The target is a membrane-binding protein from Bacteroidota, or possibly one domain of it. Its site spans β-strands and adjoining loops, where aromatic side chains lie among acidic and basic ones.

Target sequence: MKFYHWLFLFLSHILLFTCEKSQPHFKWDDKTFSYQQDILFYQGKPFSGVLDTFFPNHQKSSERVYNQGKLEGWETQWYENGRLSEKRFYQNNQKFGHHIAFWGNGQKRFDYHFVEDMPVGEHKQWYQSGQLFSLCHYNKQGQPAGRQSFWYENGKLKANFEVVEGRRFGLLGAKGCMGENEKLQTGL

Starting design, a helical minibinder of 64 residues: MTEREIYEELRDRLRDMLNFAPSGKVFKILDDINKYTVSQLKDKLLELMMKYGGDDDLDFFLAQ

Predicted structure:
């Protein structure tokens, strides 16, 4: 029993590696690609491969991996000068793990964590100067909970409050963390 | 700020707000995002602010 479990885990890791290395690239075009109920179609079939998007100046702006019309793997985004702007990961059309972005000068812009599209744990945003803009905490249900802190670019505290059962306690100098208006998430 | 810098900030703010939407529902926007005009970026940002809330700096960039 232990042997079969271990072998199954090993084989699944090998399959993920193999698929990632050999996938063809396709350029986004709204005449041949379409979305139908969260599934990406290419020429009438669920898309598998790497979708490339481009800036107006024809430099590559992003790469996203799809499997059977669903995001499945890495997404990389760049600035027009070719520097990395974002790195993200998806499974089954949902955000998972560490989602990181950078300013054009190479300093961190945000550092988020997700499980099945839900924000979880500690989320950070920075000013372009490298000063922390926000530090937000989310519970296992994807709701802001615990300490929320915000700063001005000079490092002075703008807001610093605890969220306890949806109520805020402390210095309330900011609108709050992203996702605090949950009931407004629908209807996109 | 230059017009180019305003455009890039609006685009980046739009991407940031989409972090809280279900990933499947935003892909069409993401695939066309670099083709949007400043006006189209502002319109979409305003729509998302009403749904998900915004930060204090976003009102400044929408006014540009």
């Amino acid at each position: 029993m232990k042997f079969y479990h271990w072998l199954f885990l090993f084989l699944s890791h090998i399959l993920l590696f193999t698929c990632e290395k050999s996938q063809p690239h396709f350029k986004w075009d709204d005449k041949t690609f379409s979305y139908q109920q969260d599934i990406l179609f290419y020429q009438g079939k669920p898309f598998s491969g790497v979708l490339d998007t481009f800036f107006p100046n024809h430099q590559k702006s992003s790469e996203r991996v799809y499997n059977q019309g669903k995001l499945e793997g890495w997404e990389t985004q760049w600035y027009e000068n070719g520097r990395l702007s974002e790195k993200r990961f998806y499974q089954n059309n949902q955000k998972f793990g560490h989602h990181i972005a950078f300013w054009g000068n190479g300093q961190k812009r945000f550092d988020y964590h997700f499980v099945e599209d839900m924000p979880v744990g500690e989320h950070k945003q920075w000013y372009q100067s490298g000063q922390l803009f926000s530090l937000c905490h989310y519970n296992k249900q994807g709701q802001p909970a615990g300490r929320q802190s915000f700063w001005y670019e000079n490092g002075k505290l703008k807001a610093n409050f605890e969220v306890v059962e949806g109520r805020r306690f402390g210095l309330l100098g900011a609108k709050g963390c992203m996702g605090e208006n949950e009931k407004l998430q629908t209807g996109l | 700020m230059t017009e180019r810098e305003i455009y890039e900030e609006l685009r980046d703010r739009l991407r940031d707000m989409l972090n809280f939407a279900p990933s499947g529902k935003v892909f069409k926007i993401l695939d066309d995002i670099n083709k949007y005009t400043v006006s189209q970026l502002k319109d979409k940002l305003l729509e998302l602010m009403m749904k998900y809330g915004g930060d204090d700096d976003l009102d400044f960039f929408l006014a540009q």

All structures and outcomes here are computed, and none has been tested experimentally. Edits are always to the binder, and each design is built from and compared with the best design so far.

## Design 1: position 18

Changing leucine 18 to lysine puts the design behind in the prediction. In the first helix, Leu18 only grazes the target's Lys95 and Leu188. The variant has no reliable pose, so contacts cannot explain the result.

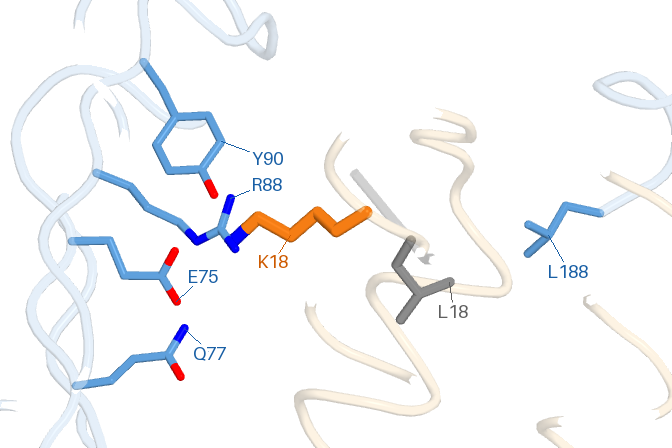
Leucine 18 to lysine, overlaid on the earlier pose near target Glu75, Gln77 and Arg88, with the old side chain gray, the new one orange and target residues blue. In every panel, a dashed line is a polar contact in that particular model; the text goes by what most predictions agree on, which may be fewer bonds.

## Design 2: positions 19 and 31

With asparagine 19 to aspartate and aspartate 31 to asparagine, the design comes out ahead in the prediction. Asn19 hydrogen-bonds to the target's Arg88, whereas Asp19 forms salt bridges with Arg88 and Lys95, a good match for this basic patch. In the second helix, Asn31 replaces a salt bridge to target Arg64 with a hydrogen bond and keeps the bond to Tyr35. The pose shifts, and neither edit can be credited alone. Both are carried forward.

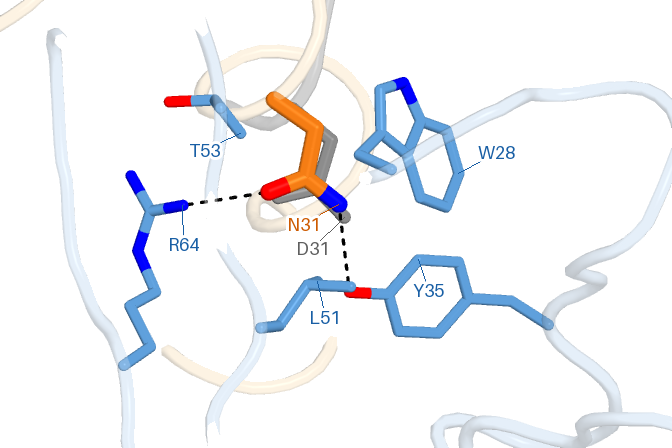
Aspartate 31 to asparagine, near target Trp28, Tyr35 and Arg64.

## Design 3: positions 12 and 56

Aspartate 12 to glutamate, paired with aspartate 56 to asparagine, comes out behind. Either acid at 12 only brushes the target's Tyr79 and Arg109. Neutralizing loop position 56 removes a salt bridge to target Lys158, and the binder's Arg11 and Asp19 also lose charge pairings. These losses may account for the decline.

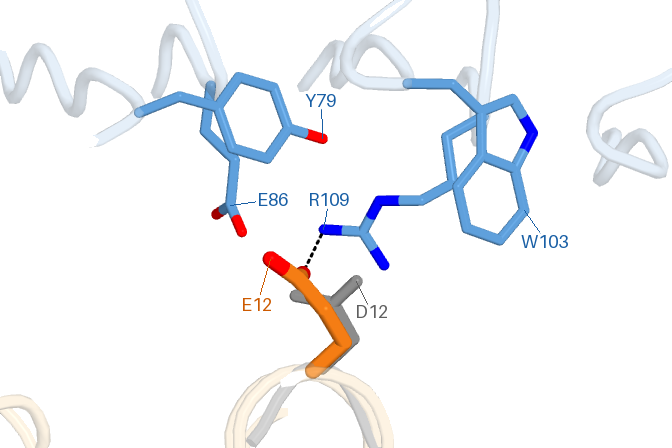
Aspartate 12 to glutamate, near target Tyr79, Trp103 and Arg109.

## Design 4: position 32

The prediction places aspartate 32 to serine behind. Asp32, in the second helix, hydrogen-bonds to the target's Trp28, while the shorter serine hardly reaches it and the pose moves. That bond seems to be worth more than relief from the like charge of target Asp30.

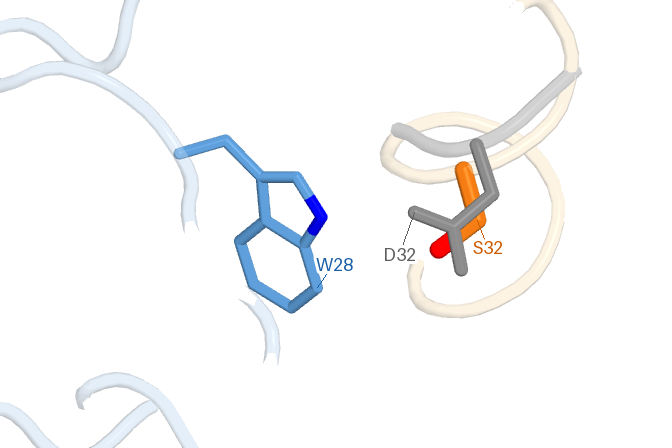
Aspartate 32 to serine, beside target Trp28.

## Design 5: position 18

Leucine 18 to lysine, now in a binder carrying Asp19 and Asn31, comes out far ahead. Leu18 has no stable contact here. In a shifted pose, Lys18 forms salt bridges with the target's Glu75 and Glu86, hydrogen-bonds to Gln77 and lies against Arg88 despite their like charges.

The same edit fell behind in design 1, so its value depends on context. Asp19 plausibly offsets the charge of target Arg88, letting lysine reach the acids, though Asn31 may also contribute. Lys18 is kept.

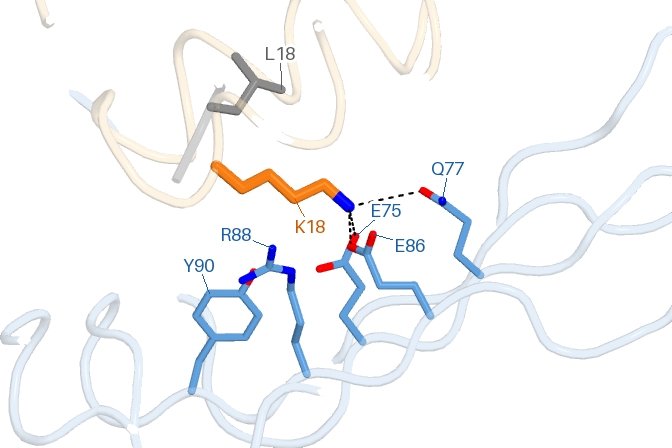
Leucine 18 to lysine, among target Glu75, Gln77, Glu86 and Arg88.

## Design 6: position 27

Phenylalanine 27 to histidine finishes about level. Both rings rest against the target's Arg64, Leu71 and Glu75 from the second helix. Histidine gives up packing on Tyr35 but hydrogen-bonds to Glu75, apparently an even trade. Phe27 stays.

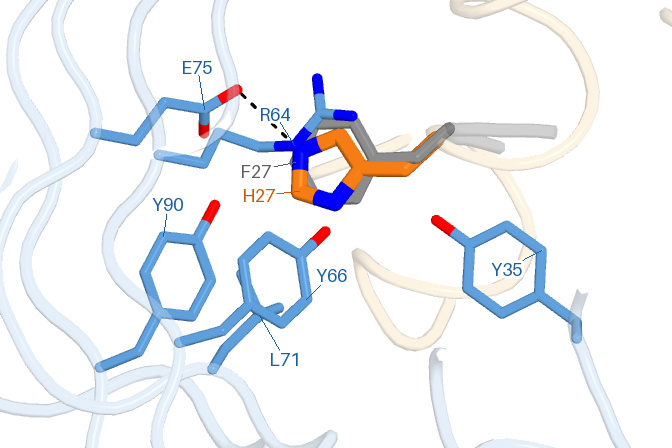
Phenylalanine 27 to histidine, near target Tyr35, Arg64, Leu71 and Glu75.

## Design 7: position 22

Proline 22 to asparagine leaves the prediction essentially unchanged. In the loop after the first helix, proline only skims the target's Asp38. With the pose shifted, asparagine hydrogen-bonds to target Lys95, Asp117 and the Asn93 backbone, yet these added bonds bring no net gain. Pro22 remains.

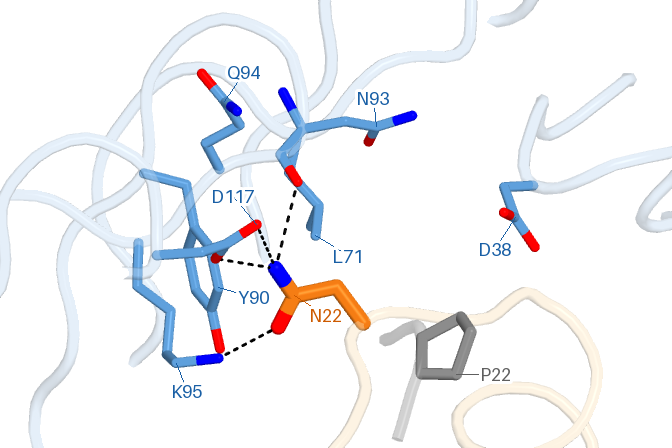
Proline 22 to asparagine, near target Asp38, Asn93, Lys95 and Asp117.

## Design 8: position 15

Changing arginine 15 to alanine moves the design ahead. Arg15 lies against the target's Gln77, which alanine scarcely touches. Along the same helix, Glu8 now packs on target Tyr79, and Arg11 trades its salt bridge with Glu80 for contacts with Phe55 and the Ser61 backbone. Removing a bulky side chain may let the helix settle better. Ala15 is carried forward.

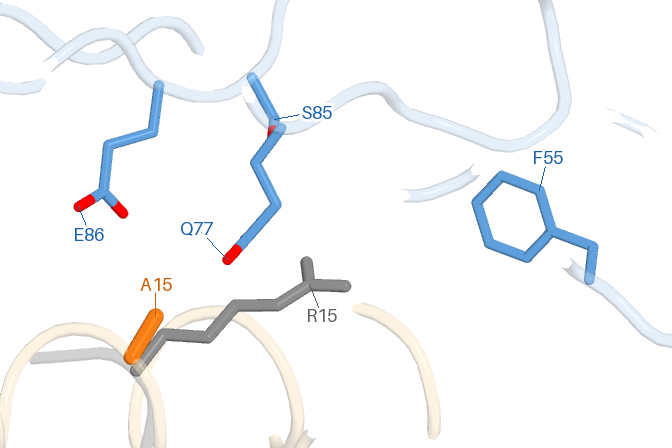
Arginine 15 to alanine, near target Phe55, Gln77 and Glu86.

## Design 9: positions 34 and 63

Asparagine 34 to aspartate with alanine 63 to lysine comes out roughly even and is not kept. In the second helix, Asp34 still touches the target's Pro56 but loses the hydrogen bond to the Phe54 backbone, perhaps because it lacks the amide donor. Position 63, in the last helix, makes no lasting contact with either side chain.

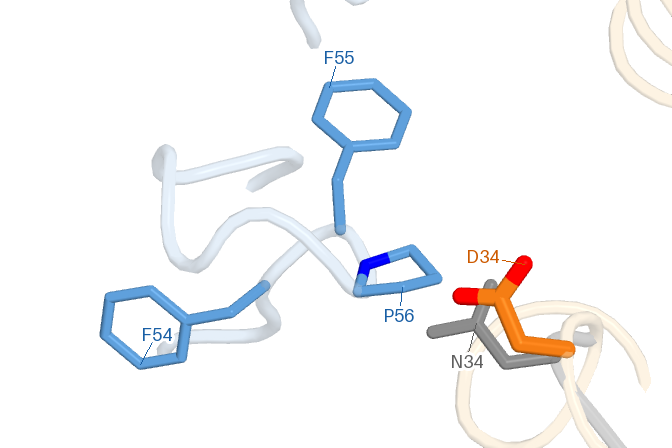
Asparagine 34 to aspartate, beside target Phe54, Phe55 and Pro56.

## Design 10: positions 34 and 56

Combining asparagine 34 to aspartate with aspartate 56 to glutamate also gives a near tie. The bond to the target's Phe54 again disappears, as do salt bridges from binder positions 55 and 56 to target Lys175. These pairings appear dispensable here, and the best design so far stands.

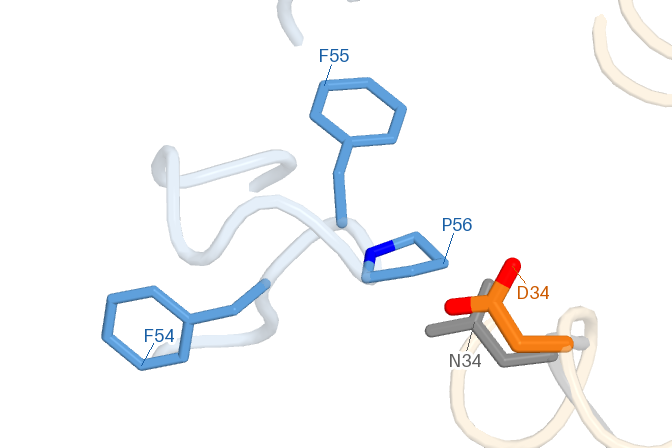
Asparagine 34 to aspartate in this design, with target Phe54 and Pro56.

## Design 11: position 22

Proline 22 to tyrosine falls far behind in the prediction. Proline's light touch on the target's Asp38 gives way to a complex with no dependable pose. Since asparagine was tolerated earlier, the ring's bulk is a likelier cause than the loss of proline, although no contacts confirm this.

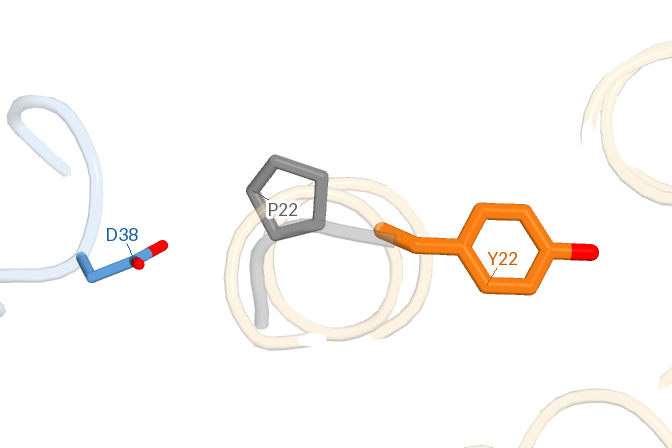
Proline 22 to tyrosine, overlaid on the earlier pose beside target Asp38.

## Design 12: positions 11 and 27

Together, arginine 11 to lysine and phenylalanine 27 to tyrosine come out far behind. Arg11 packs on the target's Phe55 and bonds to the Ser61 and Trp78 backbones, while lysine, lacking the flat guanidinium group, holds none of these. Tyr27 gains hydrogen bonds to target Glu75 and Gln77 but leaves Tyr35 and Leu71. The pose shifts, and binder Glu8 and Asp12 lose target Tyr79. Either edit, or both, could be responsible.

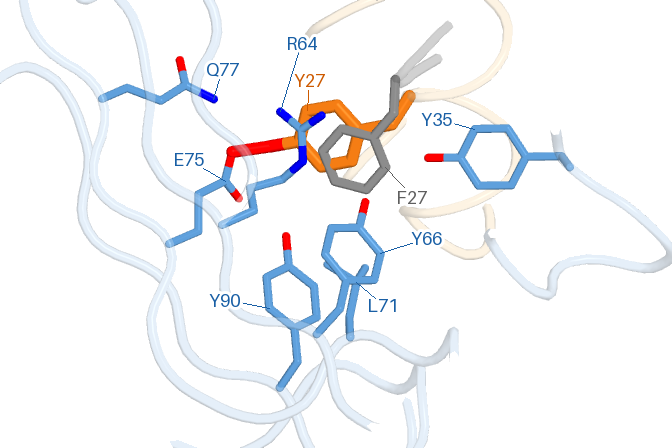
Phenylalanine 27 to tyrosine, near target Tyr35, Leu71, Glu75 and Gln77.

## Design 13: position 59

Aspartate 59 to glutamate makes no clear difference and is not kept. Neither acid holds a steady contact with the target from the last helix, which fits the flat result.

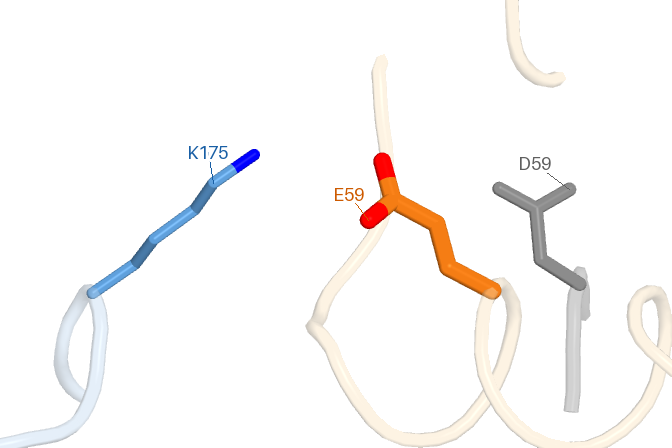
Aspartate 59 to glutamate near target Lys175, with the old binder overlaid on the new pose.

## Design 14: positions 18 and 19

Reverting lysine 18 to leucine and aspartate 19 to asparagine leaves the design far behind, without a reliable pose. Neutral side chains cannot form the salt bridges from Lys18 to the target's Glu75 and Glu86, or from Asp19 to its Arg88 and Lys95. This suggests that the pair anchors the binder, without separating their shares.

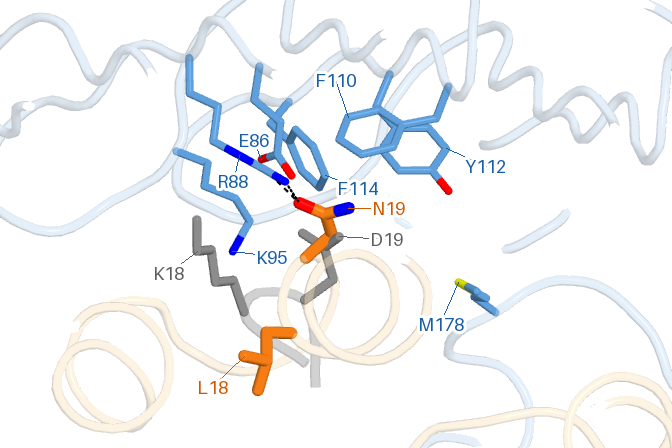
Lysine 18 to leucine and aspartate 19 to asparagine, near target Glu86, Arg88 and Lys95.

## Design 15: positions 34 and 59

Asparagine 34 to aspartate plus aspartate 59 to glutamate ends about level. Asp34 again loses the bond to the target's Phe54, and Glu59 picks up a contact with target Thr186. Neither edit is retained.

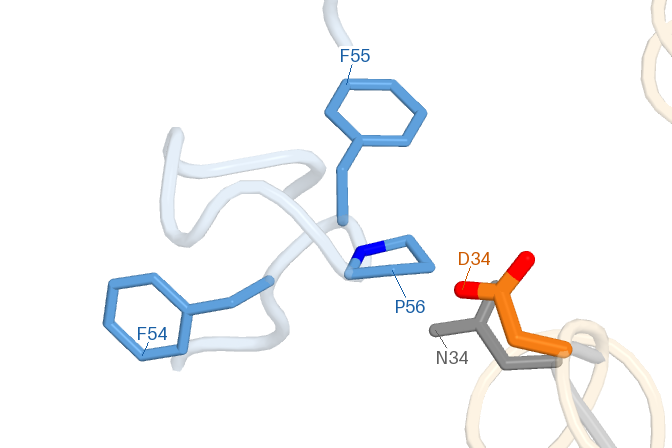
Asparagine 34 to aspartate, facing target Phe54, Phe55 and Pro56.

## The final binder and what the target favors

Design 8 is the best overall, with a confidently modelled interface, and comes out far ahead of the start in the prediction. It carries arginine 15 to alanine, leucine 18 to lysine, asparagine 19 to aspartate and aspartate 31 to asparagine.

Final sequence: MTEREIYEELRDRLADMKDFAPSGKVFKILNDINKYTVSQLKDKLLELMMKYGGDDDLDFFLAQ

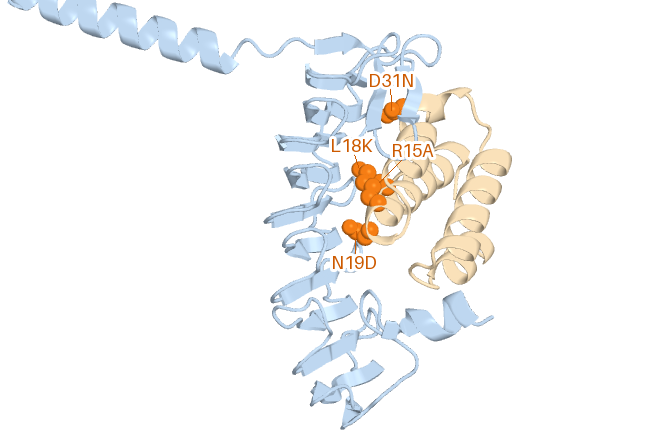
The final complex, with the target pale blue, the binder pale orange and side chains that differ from the start as orange spheres.

The predictions favor matched charges on the first helix: Lys18 facing the target's Glu75 and Glu86, beside Asp19 facing its Arg88 and Lys95. They prefer alanine to arginine at 15, with Arg11 reaching the target's Phe55 and nearby backbone.

On the second helix, they support phenylalanine or histidine at 27 against target Arg64 and Leu71, Asn31 bonding to target Tyr35 and Arg64, and Asp32 bonding to target Trp28. Binder positions 34, 59 and 63 tolerate the substitutions tried.

They disfavor tyrosine at 22, serine at 32, neutralizing 18 and 19 together, and introducing Lys18 without the edits at 19 and 31. Lys11 with Tyr27, and Glu12 with Asn56, are also disfavored, though each was tested only as a pair.